Interviewer: The target is a nuclear transport factor 2 family protein from Chelativorans xinjiangense.

Target sequence: MSELGLEQLEQWLAGYKHSWEKQDVDAFVSLYTDDAVYVDRPFSEPVQARDFHRFWTELATRQAQNHIEFEVLGVNGPVGIAHFRANYYRTTTGEHRTGDGIFVLSFDESGRCRVFREWQHWYPVDGKPAR

Starting minibinder: SKEDVQEALEYVMQAIILLIKADHDNLGKNPKVNERIERILEALDYIQEELYEIYYELAEEEEEQ

Predicted structure:
């Protein structure tokens, strides 16, 4: 896709919302190309597409009652930008968590995401991540 | 306090959001502006990491008290 349309971005974001809120890992993975890369800043090493199913499966065990809303900030060529606000309950502690952040998404000709970059902040602040 | 650091993290996130939008709004216009914004975003990533480290240290101190 040489130029992403606003409606196409909104449809992809609706797919993301559905996948995350229903914890449908197969639907999550289907949003991306076979060579996609996920970059979660500031702490994460990039995750490659071959690991997405495992990655999202593990994430789903730690989150419940997921909710996310988007505001599209722009489209430019194959790239879309969306601000998100989200929340979930951590399954191990019951803690309610609220997230604020931004997706920067690059798409291929099929309308699947090839590069998924996000910056995010979650409240309350977590303990230090394992290294 | 760790609460002050938490508030700083919120402002850093808002700055990152606005600069990413500005960067993309400028695509195809003045590439020197894009280059500068990208360097600033790299610096904000580092600042965010450092603020989290400070928060963790302050939170640990409160638990010991």
């Amino acid at each position: 896709m040489s130029e992403l349309g606003l409606e196409q971005l909104e449809q992809w974001l609706a797919g993301y919302k559905h996948s995350w809120e229903k914890q449908d890992v197969d639907a999550f993975v289907s949003l991306y190309t076979d060579d996609a890369v996920y970059v979660d800043r500031p702490f994460s090493e990039p995750v490659q597409a071959r690991d997405f199913h495992r990655f999202w499966t593990e994430l789903a065990t730690r989150q419940a009652q997921n909710h996310i809303e988007f505001e599209v900030l722009g489209v430019n060529g194959p790239v879309g930008i969306a601000h998100f606000r989200a929340n979930y309950y951590r399954t191990t502690t019951g803690e309610h968590r609220t997230g604020d952040g931004i997706f920067v998404l690059s798409f291929d000709e099929s309308g699947r995401c090839r590069v998924f970059r996000e910056w995010q902040h979650w409240y309350p602040v977590d303990g230090k991540p394992a290294r | 306090s760790k609460e002050d650091v938490q508030e700083a993290l919120e402002y850093v996130m808002q700055a990152i959001i606005l600069l990413i939008k500005a960067d993309h709004d400028n695509l195809g216009k003045n590439p020197k502006v894009n280059e500068r914004i990208e360097r600033i975003l790299e610096a904000l990533d580092y600042i965010q990491e450092e603020l989290y480290e400070i928060y963790y240290e302050l939170a640990e101190e409160e638990e010991e008290q």

Designer: Every structure and binding outcome here is a computed prediction, and none comes from an experiment.

Interviewer: Do the binder substitutions Asp45 to Ser and Tyr52 to Glu, together, push predicted affinity up or down?

Designer: Up, by a lot, so this variant becomes the reference. Both sit in the binder's second helix. Asp45 had a salt bridge to the target's Arg41 and a hydrogen bond to Trp119, whereas serine only grazes Pro42 and Trp119. Glu52 keeps the tyrosine's contact with the target's Val125 but gives up Phe43 and His121. Meanwhile, the binder's Gln48 gains a hydrogen bond to the target's Gln120 backbone. Smaller side chains may let the helix settle better, but neither substitution can be credited alone.

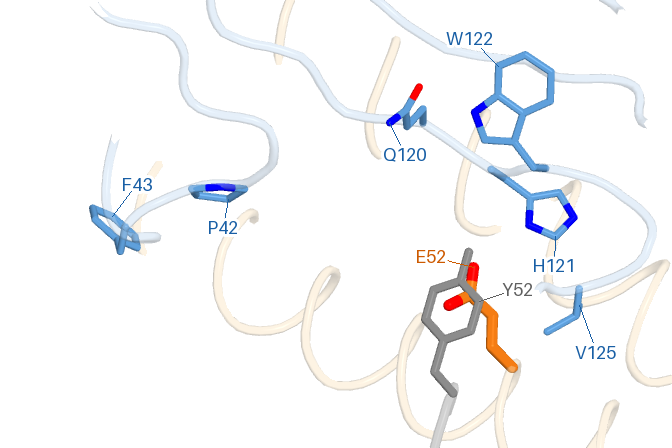
Tyr52 to Glu near the target's Phe43, His121 and Val125, with the old side chain gray, the new one orange and target residues blue. Here and below, any dashes link polar atoms that lie close in one sampled model; the description keeps to bonds found in a majority of the models.

Interviewer: Before I order Leu9 to Phe, does it hurt predicted binding?

Designer: Yes, badly. Leu9, in the binder's first helix, rests against the target's His121. With phenylalanine, the binder cannot be placed reliably. The rigid ring may fit poorly there.

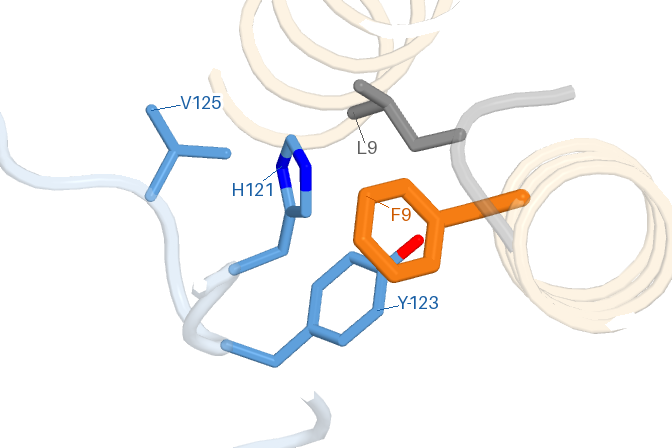
Leu9 to Phe beside the target's His121, Tyr123 and Val125.

Interviewer: True or false: the Leu9 to Asp variant and the reference are predicted to bind about equally.

Designer: False, the variant is far worse. Aspartate hydrogen-bonds to the target's His121 and Tyr123, but the binder's Gln6 loses its bond to His121, and its Met13 loses touch with the target's Asp100 and Gln120. New polar bonds apparently do not make up for leucine's nonpolar fit.

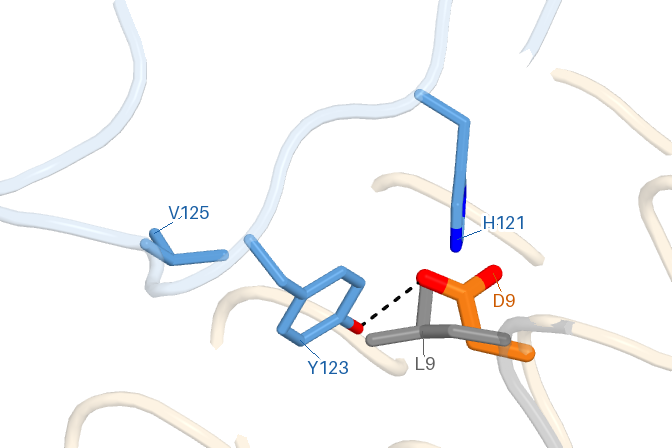
Leu9 to Asp with the target's His121, Tyr123 and Val125.

Interviewer: Is the Ser45 to Ile variant expected to bind less or more avidly?

Designer: Much less avidly. The binder's serine only brushes the target's Pro42 and Trp119, and isoleucine leaves no dependable model of the complex. I infer that this spot has little room for a bulky, branched side chain.

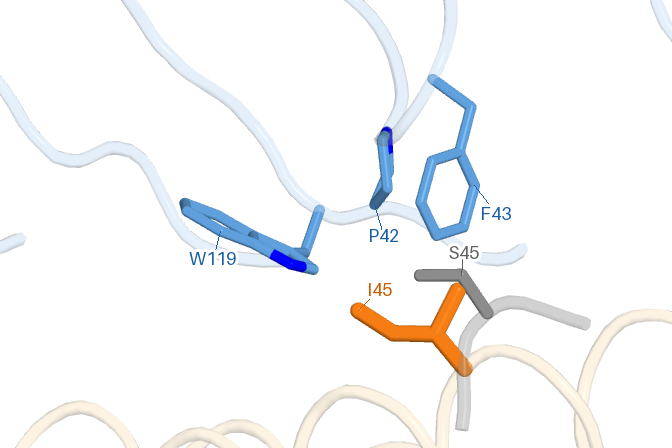
Ser45 to Ile near the target's Pro42, Phe43 and Trp119.

Interviewer: Does Glu53 to Gln compromise modelled binding?

Designer: No, it roughly matches the reference, and we keep glutamate. Neither side chain at this second-helix position holds a lasting contact with the target, which probably explains why removing the charge matters so little.

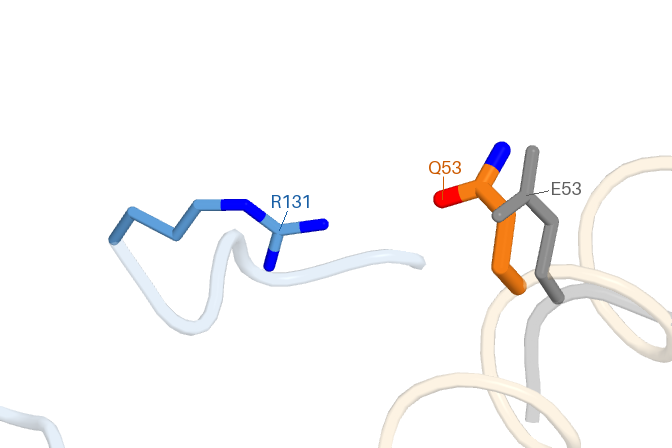
Glu53 to Gln, shown with the target's Arg131.

Interviewer: Does Leu9 to Met weaken predicted binding?

Designer: Yes, greatly. Methionine still meets the target's His121 and also reaches Val125. However, the binder's Gln48 loses its bond to the target's Gln120 backbone, and its Tyr55 leaves the target's Tyr123. Being hydrophobic seems insufficient, so leucine's shape probably matters too.

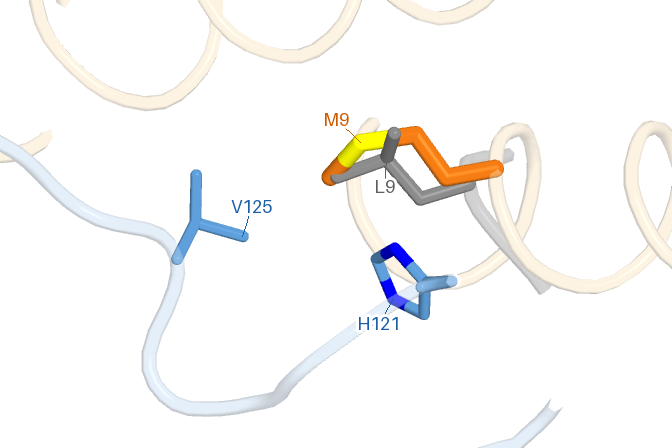
Leu9 to Met beside the target's His121 and Val125.

Interviewer: Which way do Met13 to Phe and Leu27 to Met, combined, move computed affinity?

Designer: Sharply down. In the first helix, Phe13 touches the same target residues as methionine: Asp100, Gly101, Trp119, Gln120 and His121. In the binder's loop, Met27 keeps the target's Asn76 and adds Val79. Elsewhere, the binder's Gln6 loses its bond to the target's His121, and its Lys21 comes off the target's Ile81. This variant cannot tell us which substitution is responsible.

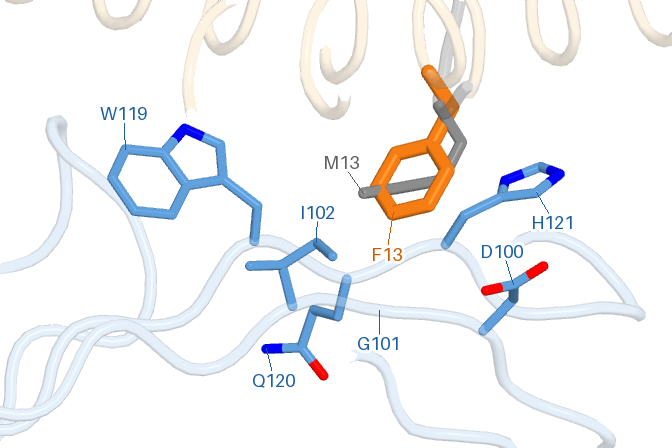
Met13 to Phe among the target's Asp100, Gly101, Trp119, Gln120 and His121.

Interviewer: Suppose I order Leu9 to Gln with Glu52 to Leu. Is binding expected to suffer?

Designer: Yes, severely. The reference has Leu9 against the target's His121 and Glu52 against its Val125, while this variant has no trustworthy placement. Losing Leu9 could be enough, given the earlier variants, so we learn little about leucine at 52.

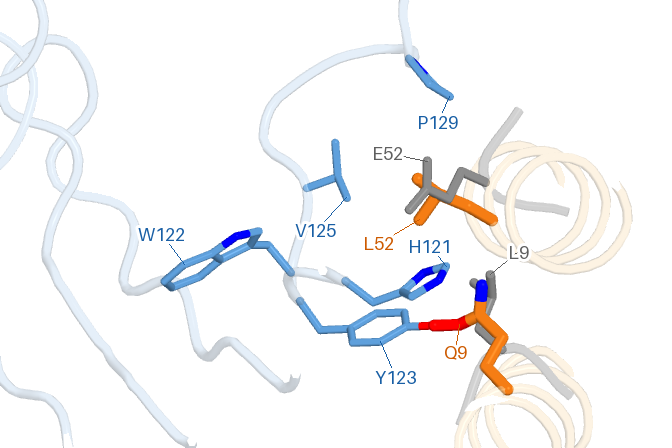
Leu9 to Gln and Glu52 to Leu around the target's His121, Tyr123 and Val125.

Interviewer: I claim His24 to Phe leaves predicted binding about equal. True or false?

Designer: False, it binds better in the prediction and becomes the reference. This first-helix position lies across the target's Gly74, Val75, Asn76, Val79 and Ile81. Phenylalanine keeps that footprint, although histidine's hydrogen bonding to Asn76 disappears. A nonpolar ring probably suits this largely hydrophobic strand surface well enough to outweigh the loss.

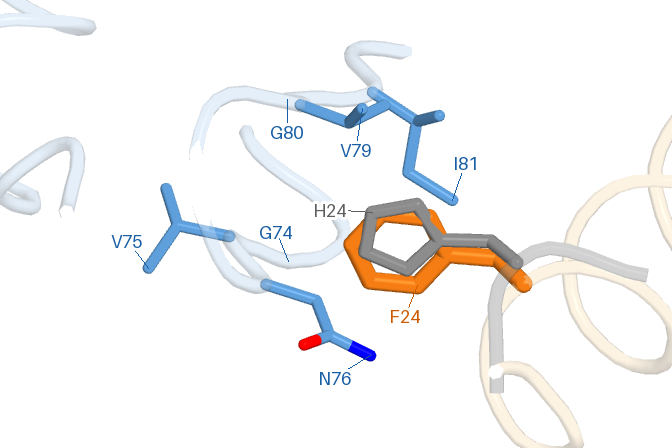
His24 to Phe over the target's Gly74, Val75, Asn76, Val79 and Ile81.

Interviewer: With Leu9 to Ala and Phe24 to Gly, is modelled binding less or more avid?

Designer: Far less avid, and the binder's position becomes uncertain. Alanine shortens the side chain that met the target's His121, while glycine removes the ring covering its Val79 and Ile81. Either loss could be responsible, and glycine may also loosen the helix.

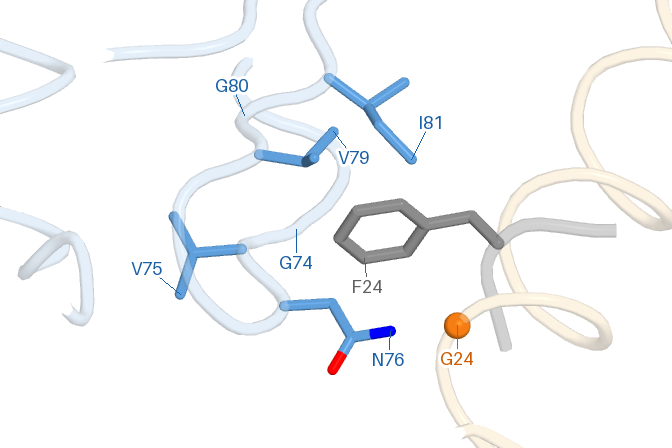
Phe24 to Gly by the target's Val75, Asn76, Val79 and Ile81.

Interviewer: Does Met13 to Phe on its own compromise predicted binding?

Designer: Yes, heavily. The ring retains methionine's target neighbors, and new contacts appear, including a salt bridge from the binder's Glu38 to the target's Arg117. Yet the binder's Gln6 again loses its bond to the target's His121. Flexible methionine may follow this surface in a way that a ring cannot.

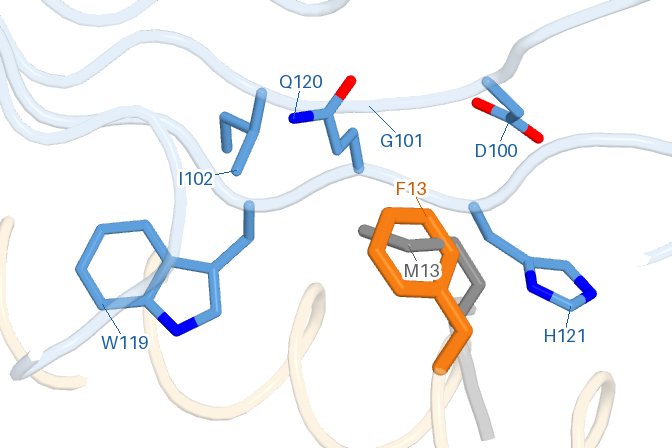
Met13 to Phe against the target's Gly101, Trp119, Gln120 and His121.

Interviewer: Do Glu52 to Asp and Tyr56 to His weaken computed binding?

Designer: Yes, by a wide margin. Asp52 still touches the target's Val125, and the binder's position 56 shifts from the target's Asp126 to Gly127. The binder's Ser45 also loses contact with the target's Phe43. These modest changes do not explain such a drop, and neither substitution is isolated.

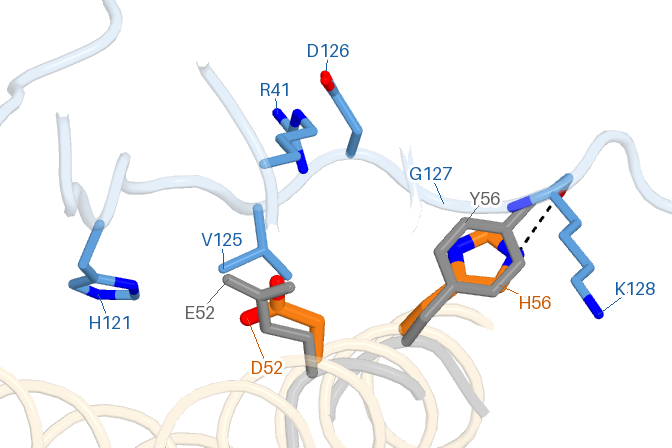
Glu52 to Asp and Tyr56 to His near the target's Val125, Asp126 and Gly127.

Interviewer: Does Ile17 to Gly send predicted affinity up or down?

Designer: Steeply down. Ile17, in the binder's first helix, leans on the target's Ile102, and with glycine no reliable arrangement emerges. Glycine removes that hydrophobic pairing and favors helices poorly, so both effects may contribute.

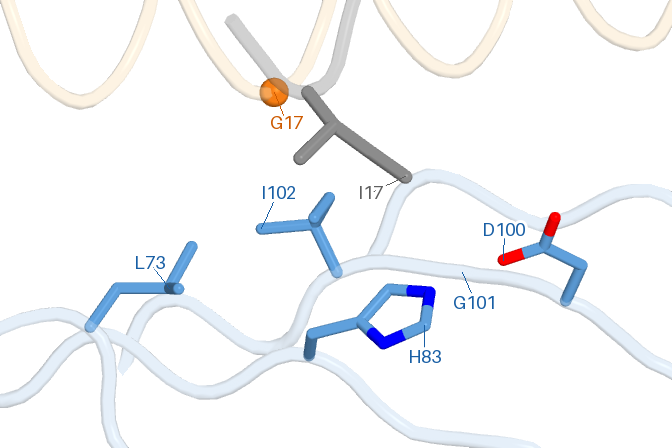
Ile17 to Gly near the target's Leu73, Gly101 and Ile102.

Interviewer: Before Gln6 to Val goes on my order sheet, does it hurt modelled binding?

Designer: Yes, though less drastically. Gln6, early in the binder's first helix, hydrogen-bonds to the target's His121 and lies against Tyr123. Valine keeps the Tyr123 contact but has no polar group for the bond, which likely accounts for the decline.

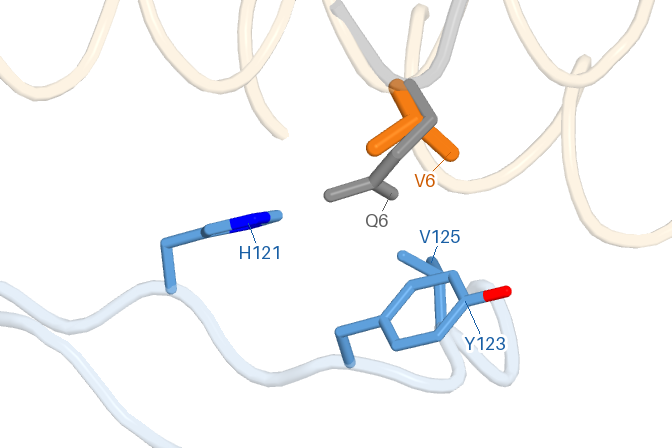
Gln6 to Val beside the target's His121 and Tyr123.

Interviewer: True or false: Met13 to Thr with Tyr56 to Lys is predicted to bind about like the reference.

Designer: False, it is much worse. Thr13 reaches only the target's His121, giving up Asp100, Gly101, Trp119 and Gln120. Lys56 keeps the target's Asp126 and adds Val125, while the binder's Gln48 loses its bond to the target's backbone. I suspect the shrunken footprint at 13, but the lysine may contribute.

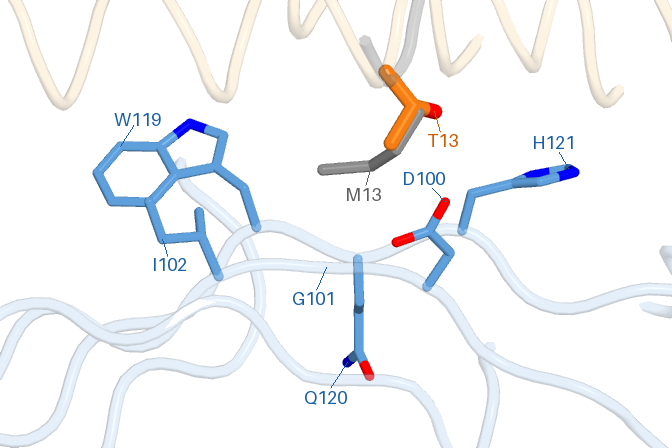
Met13 to Thr near the target's Asp100, Gly101, Trp119, Gln120 and His121.

Interviewer: Should I expect the Leu9 to Lys variant to bind less or more avidly?

Designer: Far less avidly, by prediction. Lysine still touches the target's His121, but the binder's Met13 slips off the target's Asp100. The contacts explain little, although a long, charged side chain is plausibly a poor replacement for compact, nonpolar leucine.

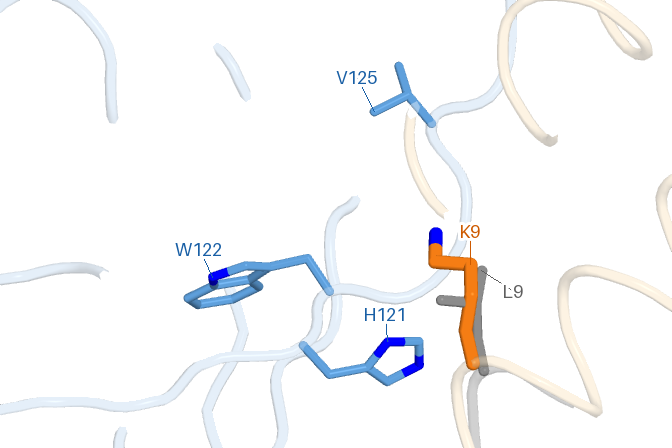
Leu9 to Lys with the target's His121, Trp122 and Val125.

Interviewer: Does Gln6 to Asn compromise predicted binding?

Designer: No, it is an improvement, and we keep it. Asparagine preserves both the hydrogen bond to the target's His121 and the contact with Tyr123. The shorter amide may hold that bond with less flexibility to lose, but the unchanged contacts do not establish why it helps.

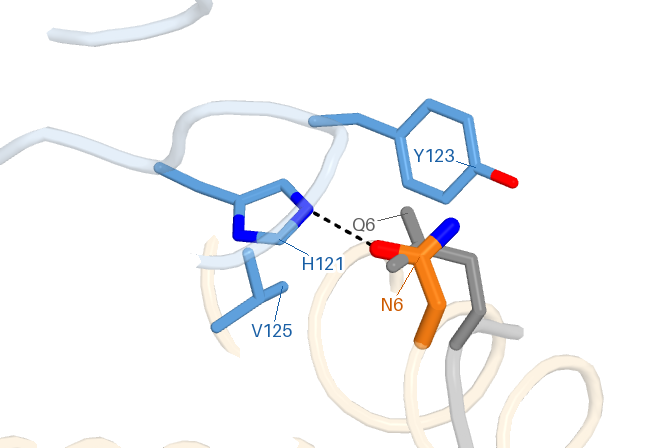
Gln6 to Asn beside the target's His121 and Tyr123.

Interviewer: Which design comes out best overall?

Designer: That variant, which carries Gln6 to Asn, His24 to Phe, Asp45 to Ser and Tyr52 to Glu. It is predicted to bind far better than the starting design, with a confidently modelled interface.

Final sequence: SKEDVNEALEYVMQAIILLIKADFDNLGKNPKVNERIERILEALSYIQEELEEIYYELAEEEEEQ

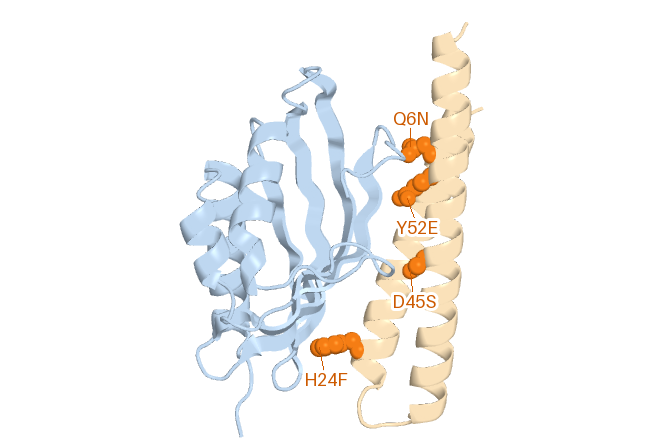
The final complex, with the target pale blue, the binder pale orange and the side chains that differ from the start as orange spheres.

Interviewer: What does this target want from a binder?

Designer: The predictions favor a first helix that lays well-fitted nonpolar side chains across the target's strands. That means the binder's Leu9 on His121, Met13 across Asp100, Gly101 and Trp119 through His121, Ile17 on Ile102, and Phe24 over Val79 and Ile81. Position 6 does best with a short amide that bonds to the target's His121.

On the second helix, they favor Ser45 and Glu52 as a pair. In the final model, Ser45 sits against the target's Pro42 and Phe43, while Glu52 touches Val125 and forms a salt bridge with Arg41. The binder's Gln48 bonds to the target's Gln120 backbone, and position 53 accepts glutamate or glutamine.

The predictions argue against replacing Leu9, and against phenylalanine at 13, glycine at 17, isoleucine at 45 or valine at 6. Extra contacts alone are a poor guide, since several variants gain them and still lose predicted affinity.